The target is a DUF222 domain-containing protein from Nocardiaceae.

Target sequence: MAAPVVSLDALITAAREENRHAARKIAACYDFHLACIAQDAKHRQYSRYGRTEMALALSCSATVAEAYVSVGVALHTRLPLLKTAFEAGDIDLPRVTHSPTEP

Starting minibinder sequence: GIDLSNPEGRREMMEFLPIILGNVLYHYVSEVRRARREARERGVSPRALRRILRILRRLFREDVREVLRRMRRVEAAAQ

Backbone model:
């Protein structure tokens, strides 16, 4: 007699919202990556793709930020069906696309 | 949730899932290095560190299994 059925829609909605936010995070990482490339080219300086700044903003390591960029590049340049599904919240991803949690 | 009856969807998933698997490995390695570093800096007991590392390894195995399961589903849908 444990679980009420009444909350199932709320659970499904929350899961989709979480997936949509992950997609927005990835898109933002991609956009920031592109902006850093454009700025580096304009100023003729060392190529810096903003990984340290991204890691600070996301409270993660630079390695994790690079992982987010690699996902963003793939979705936005080669994987249009997946990009659409990811943005709609239809895809949940393993923890690699979420910040690793430190207690 | 992608439509696996669509050949383009299957092709995209087969490109994407290896990227995700590599990132799962990167996350695990990063977490282990962080846990060991913090244990040294904070004087965490060896027993507590072993417990943390065991949890990290379990979570890593679960993530790898899920990615491999999705790859097998894509391959099965192509038959």
């Amino acid at each position: 007699m444990a679980a009420p059925v009444v909350s199932l829609d709320a659970l499904i909605t929350a899961a989709r919202e979480e997936n949509r936010h992950a997609a927005r995070k990835i898109a933002a990482c991609y956009d920031f990556h592109l902006a850093c490339i454009a700025q580096d080219a304009k100023h003729r300086q060392y190529s810096r793709y903003g990984r340290t700044e991204m890691a600070l903003a996301l409270s993660c390591s630079a390695t994790v930020a690079e992982a987010y960029v690699s996902v963003g590049v793939a979705l936005h340049t080669r994987l249009p069906l997946l990009k659409t599904a990811f943005e709609a919240g239809d895809i949940d991803l393993p923890r690699v696309t979420h910040s690793p949690t430190e207690p | 949730g992608i439509d696996l009856s669509n050949p383009e969807g299957r092709r995209e998933m087969m490109e994407f899932l290896p990227i995700i698997l590599g990132n799962v490995l990167y996350h695990y390695v990063s977490e282990v290095r962080r846990a060991r570093r913090e244990a040294r800096e904070r004087g965490v007991s060896p027993r507590a560190l072993r417990r943390i590392l065991r949890i990290l390894r379990r979570l890593f195995r679960e993530d790898v299994r899920e990615v491999l399961r999705r790859m097998r589903r894509v391959e099965a849908a192509a038959q």

All structures and binding effects described here are computed predictions, and none has been measured.

## Trial 1: Glu12→Ser

Q: Glu12, in the binder's first helix, lies against target Leu79, Pro80, Leu81 and Leu82 and hydrogen-bonds to the backbone of the last two. What does Glu12→Ser do?

A: The variant is predicted to bind far worse, so the starting design remains the incumbent, the best so far. No reliable bound arrangement emerges. Serine is probably too short to reach the backbone groups that glutamate engages.

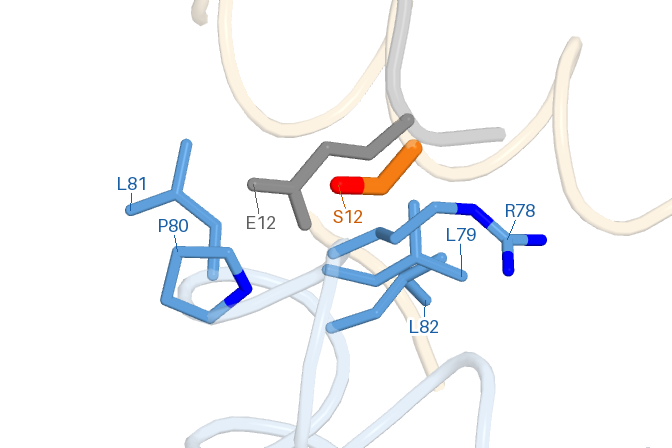
Glu12→Ser overlaid on the earlier pose near target Arg78 to Leu82, with the old side chain gray, the new one orange and target residues blue. Throughout, dashed lines are the polar contacts of just the one model drawn; only those that persist from model to model count as bonds in the text.

## Trial 2: Phe16→Leu

Q: Binder Phe16, also in the first helix, meets a hydrophobic patch of target Val71, Leu75, Leu79, Leu82 and Leu93. How does Phe16→Leu fare?

A: It is expected to be a much stronger binder and becomes the incumbent. Leucine keeps these contacts except Leu75, and binder Arg70 gains one with target Pro94. A smaller hydrophobic side chain may let the binder settle more comfortably than the rigid ring does.

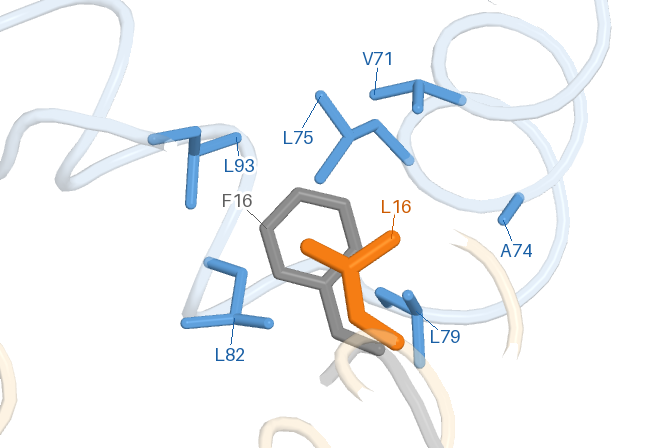
Phe16→Leu among target Val71, Ala74, Leu75, Leu79, Leu82 and Leu93.

## Trial 3: Glu8→Gln

Q: Early in the binder's first helix, Glu8 touches target Leu81. What follows from Glu8→Gln?

A: The substitution is predicted to be harmless but brings no clear gain, so it is not kept. Glutamine still touches Leu81, and binder Val24 picks up target Val96. The charge seems to matter little for this contact with a nonpolar side chain.

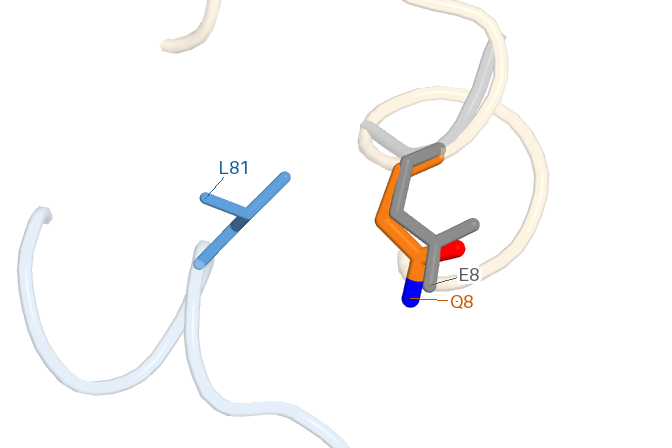
Glu8→Gln beside target Leu81.

## Trial 4: Ile2→Phe and Glu15→Asp

Q: Ile2, in the binder's opening loop, touches target Leu82, while first-helix Glu15 forms a salt bridge with target Arg78 and rests on Leu79. What happens with Ile2→Phe and Glu15→Asp together?

A: The design is predicted to bind better, and both substitutions pass into the new incumbent. Phe2 reaches target Leu81, Leu82, Ala85 and Ile91. Asp15 retains the salt bridge and lies against both Arg78 and Leu79. Wider hydrophobic coverage or a snugger charge pair could explain the gain, but neither substitution is tested alone.

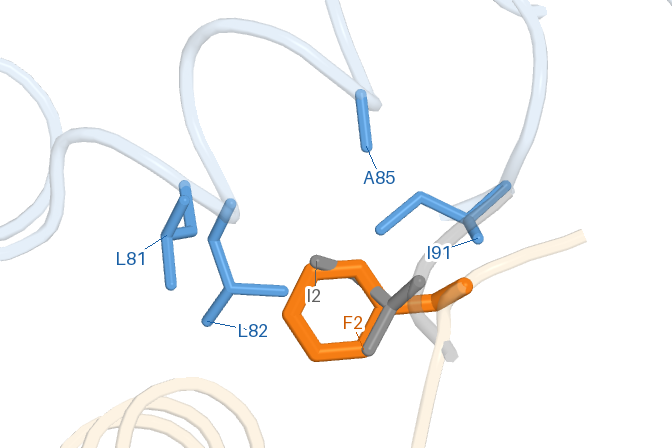
Ile2→Phe with target Leu81, Leu82, Ala85 and Ile91.

## Trial 5: Glu12→Asp and Arg70→Tyr

Q: Binder Glu12 hydrogen-bonds to the backbone of target Leu81 and Leu82. Arg70, in the binder's second helix, makes a salt bridge and a backbone hydrogen bond with target Asp92 and touches Pro94. How does Glu12→Asp with Arg70→Tyr compare?

A: This variant is expected to be a far weaker binder, and the incumbent stands. It cannot be placed on the target with confidence. Aspartate may fall short of the backbone, and tyrosine cannot form a salt bridge, but this trial does not separate their effects.

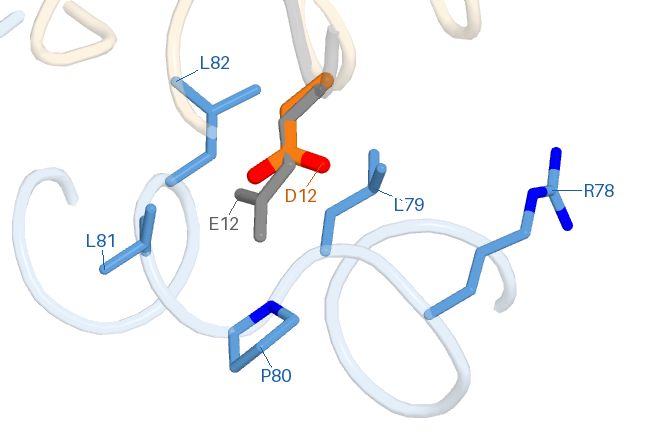
Glu12→Asp overlaid on the earlier pose, with target Arg78 to Leu82.

## Trial 6: Arg70→Gln

Q: With binder Arg70 paired to target Asp92 and resting on Pro94, what is the effect of Arg70→Gln alone?

A: It is predicted to be very harmful and is dropped. Gln70 makes no lasting contact with the target. Glutamine can donate hydrogen bonds but is shorter and neutral, which suggests that the site depends on arginine's reach, its charge or both.

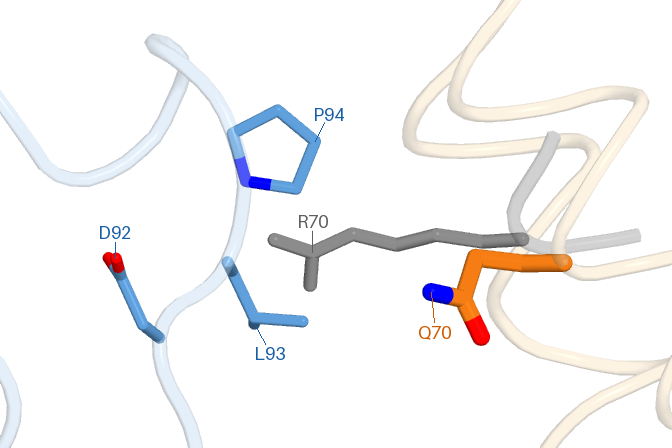
Arg70→Gln near target Asp92, Leu93 and Pro94.

## Trial 7: Arg34→Glu

Q: Arg34, further along the binder's first helix, has no consistent target contact in the incumbent. What does Arg34→Glu do?

A: The variant is predicted to bind far worse, so arginine stays. Its placement on the target becomes uncertain, which the incumbent's contacts do not explain. Reversing the charge might disturb the binder's own helices or its longer-range attraction to the target.

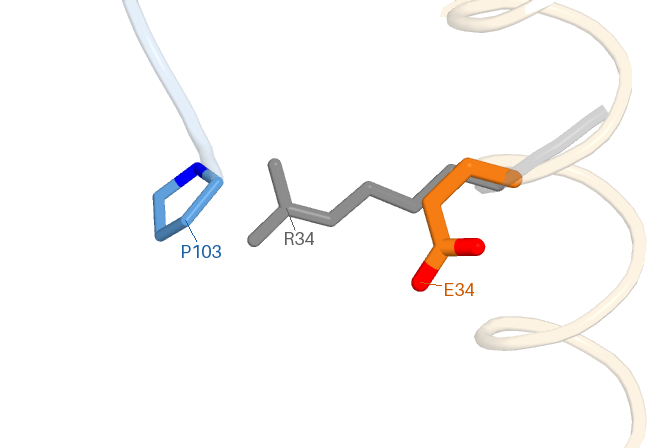
Arg34→Glu overlaid on the earlier pose, with target Pro103.

## Trial 8: Ser30→Met

Q: Ser30, in the binder's first helix, touches target Thr63 and hydrogen-bonds to it. How does Ser30→Met fare?

A: Predicted binding is about the same, and the incumbent is retained. Methionine touches Thr63 without the hydrogen bond, and binder Asp15 loses its close packing against target Arg78. The serine's bond may be worth little, or the added nonpolar surface may offset its loss.

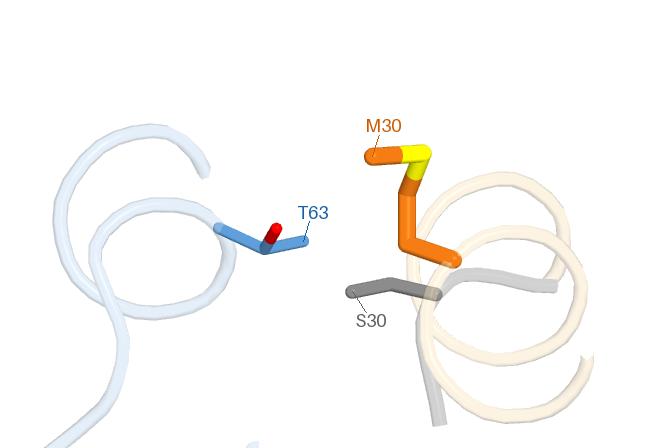
Ser30→Met beside target Thr63.

## Trial 9: Arg70→Leu

Q: Binder Arg70 meets both the charged Asp92 and the nonpolar Pro94 of the target. What comes of Arg70→Leu?

A: The result is expected to be a much weaker binder and is set aside. Leu70 finds no stable partner on the target, and the binder shifts position. As with glutamine, the likely cause is the loss of a long, positive side chain that can reach Asp92.

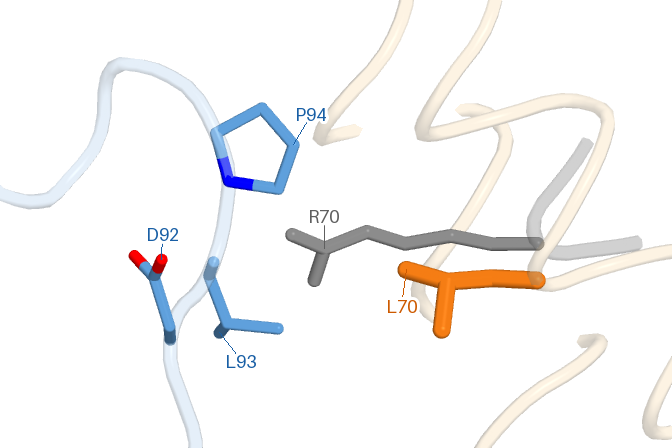
Arg70→Leu near target Asp92, Leu93 and Pro94.

## Trial 10: Leu16→Thr

Q: In the incumbent, binder Leu16 nestles against target Val71, Leu79, Leu82 and Phe86. What does Leu16→Thr do?

A: It is predicted to be very harmful, so leucine is kept. The variant has no dependable docking position. Threonine is shorter, partly polar and less suited to a helix, so it probably fills this hydrophobic patch poorly. The earlier gain from shrinking phenylalanine does not mean that smaller is always better.

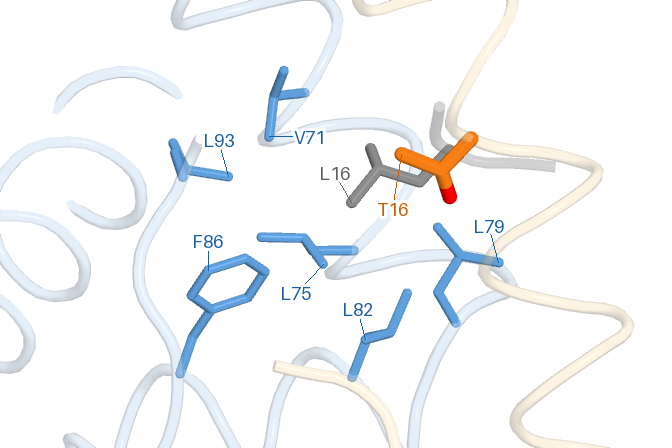
Leu16→Thr overlaid on the earlier pose, with target Val71, Leu75, Leu79, Leu82, Phe86 and Leu93.

## Trial 11: Asn23→Met

Q: Midway along the binder's first helix, Asn23 touches target Ala67 and hydrogen-bonds to Ser70. How does Asn23→Met compare?

A: This design is predicted to bind far worse and is not carried forward. Methionine touches target Ala67, Tyr68 and Val96, but the hydrogen bond is gone. Broader contact apparently fails to compensate for losing a compact polar group.

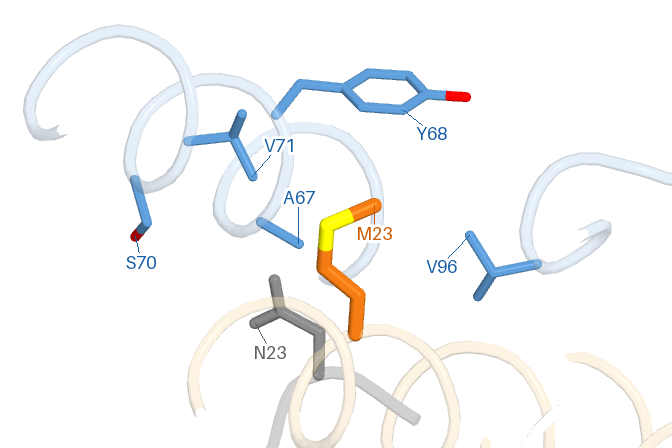
Asn23→Met among target Ala67, Tyr68, Ser70, Val71 and Val96.

## Trial 12: Asn23→Gln

Q: Binder Asn23 sits against target Ala67 and offers its amide to Ser70. What happens when Asn23→Gln lengthens it by one carbon?

A: The variant is expected to be a weaker binder, and asparagine stays. Gln23 touches Ala67 without bonding to Ser70, and binder Ile19 also loses contact with that serine. The penalty is smaller than methionine's, suggesting that polarity helps but the amide must also sit at a suitable distance.

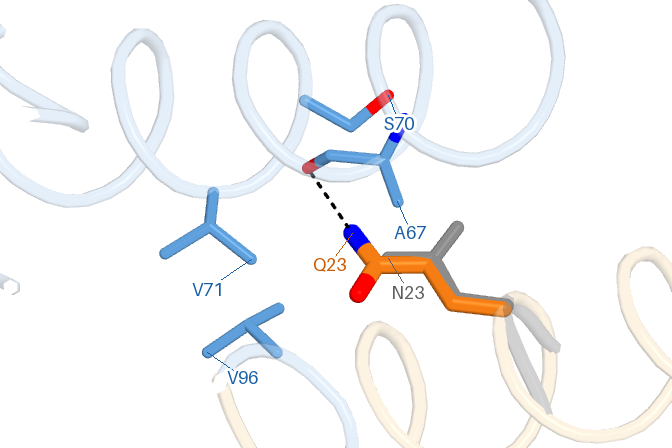
Asn23→Gln among target Ala67, Ser70, Val71 and Val96.

## Trial 13: Arg34→Ile

Q: Binder Arg34 still has no persistent partner on the target. What is the effect of Arg34→Ile?

A: It is predicted to be very harmful, leaving the incumbent in place. No convincing complex is modelled, and again the incumbent's contacts give no reason. Since both a neutral and an acidic replacement fare badly, losing arginine itself seems to be the problem.

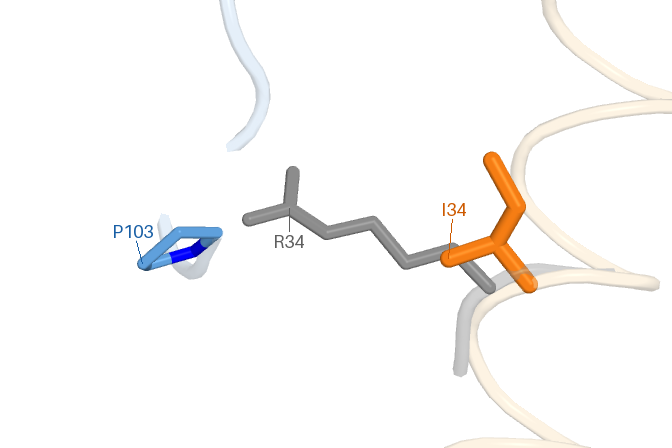
Arg34→Ile overlaid on the earlier pose, with target Pro103.

## Trial 14: Tyr26→Ala

Q: Tyr26, in the binder's first helix, grazes target Thr63. What follows from Tyr26→Ala?

A: The design is predicted to bind far better and becomes the incumbent. Ala26 sits against Thr63, binder Leu16 gains contact with target Leu93, and binder His27 now meets target Val64 and Arg95. Removing the bulky ring probably lets the helix lie closer to the target along its length.

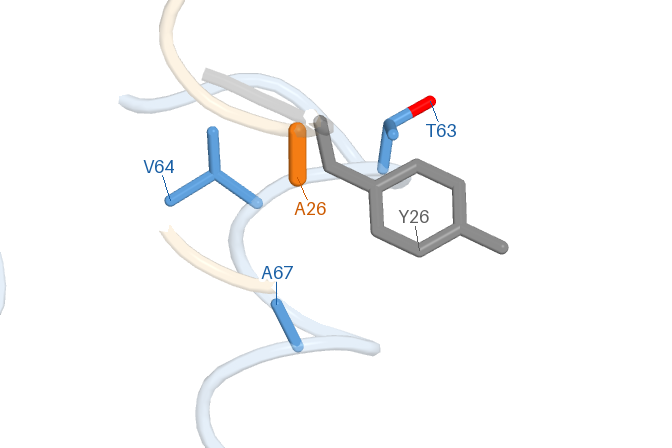
Tyr26→Ala with the old binder overlaid on the new pose, near target Thr63, Val64 and Ala67.

## Trial 15: Asp63→Leu

Q: Asp63, in the binder's second helix, lies against target Arg95 and forms a salt bridge with it. How does Asp63→Leu fare?

A: It is expected to be a far weaker binder, so aspartate remains. The variant's bound position is unresolved. Leucine has a similar branched shape but no charge, which points to the lost salt bridge as the likely cause.

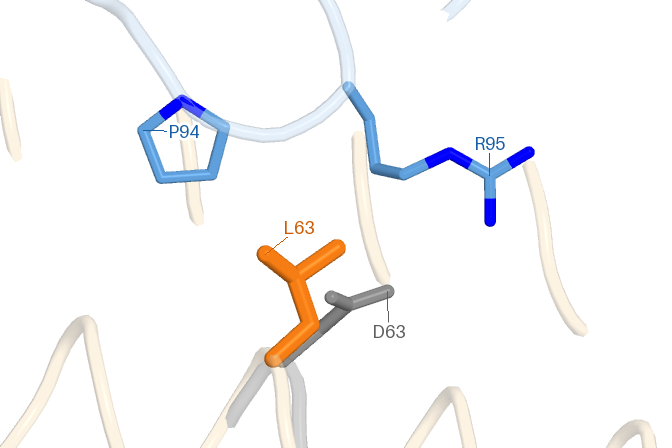
Asp63→Leu overlaid on the earlier pose, with target Pro94 and Arg95.

## Trial 16: Glu8→Arg and Leu16→Ala

Q: Binder Glu8 touches target Leu81, and binder Leu16 now contacts target Leu79, Leu82 and Leu93. What do Glu8→Arg and Leu16→Ala do together?

A: The pair is predicted to be very harmful, and neither is kept. No trustworthy arrangement on the target is found. Alanine may leave the hydrophobic patch underfilled, in line with the threonine result, but the charge reversal at position 8 could also contribute.

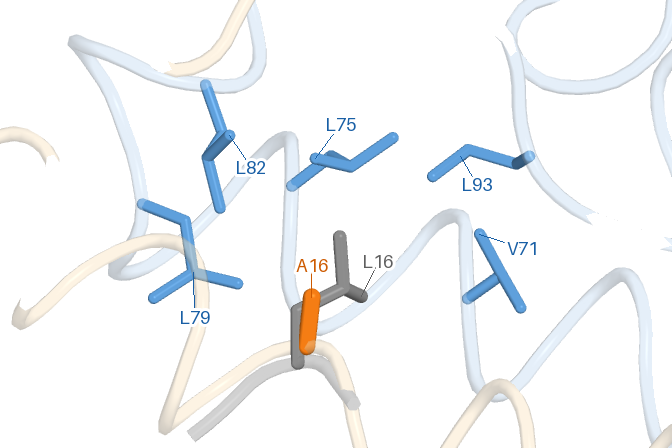
Leu16→Ala overlaid on the earlier pose, with target Val71, Leu75, Leu79, Leu82 and Leu93.

## What the predictions favor

The best design carries Ile2→Phe, Glu15→Asp, Phe16→Leu and Tyr26→Ala. It is predicted to bind far better than the start, with a confidently modelled interface.

Final sequence: GFDLSNPEGRREMMDLLPIILGNVLAHYVSEVRRARREARERGVSPRALRRILRILRRLFREDVREVLRRMRRVEAAAQ

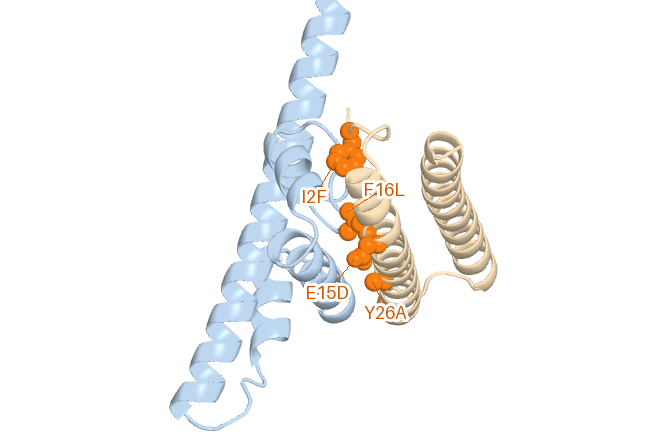
The whole final complex, with the target pale blue, the binder pale orange and side chains that differ from the start as orange spheres.

The predictions favor a medium-sized hydrophobic side chain at binder position 16, facing target Leu79, Leu82 and Leu93, where leucine outranks both phenylalanine and threonine. Nearby, binder Phe2 covers more nonpolar surface and Asp15 pairs with target Arg78, although their benefit is seen only jointly.

Polar contacts appear to need particular lengths and charges. The binder does best with Glu12 reaching the backbone of target Leu81 and Leu82, Asp63 opposite target Arg95, and Arg70 opposite target Asp92. Position 23 favors the short amide of asparagine, which in the final model bonds to the backbone of target Pro94 rather than to Ser70. Binder Arg34 is also worth keeping, and its hydrogen bond to the backbone of target Pro103 in that model offers a possible reason.

Binder position 26 favors a small side chain against target Thr63, while position 8 tolerates glutamine and position 30 methionine. The predictions argue against a bulky ring at 16 or 26, a small polar residue at 16, shortening Glu12, lengthening Asn23, and removing the charge at 34, 63 or 70.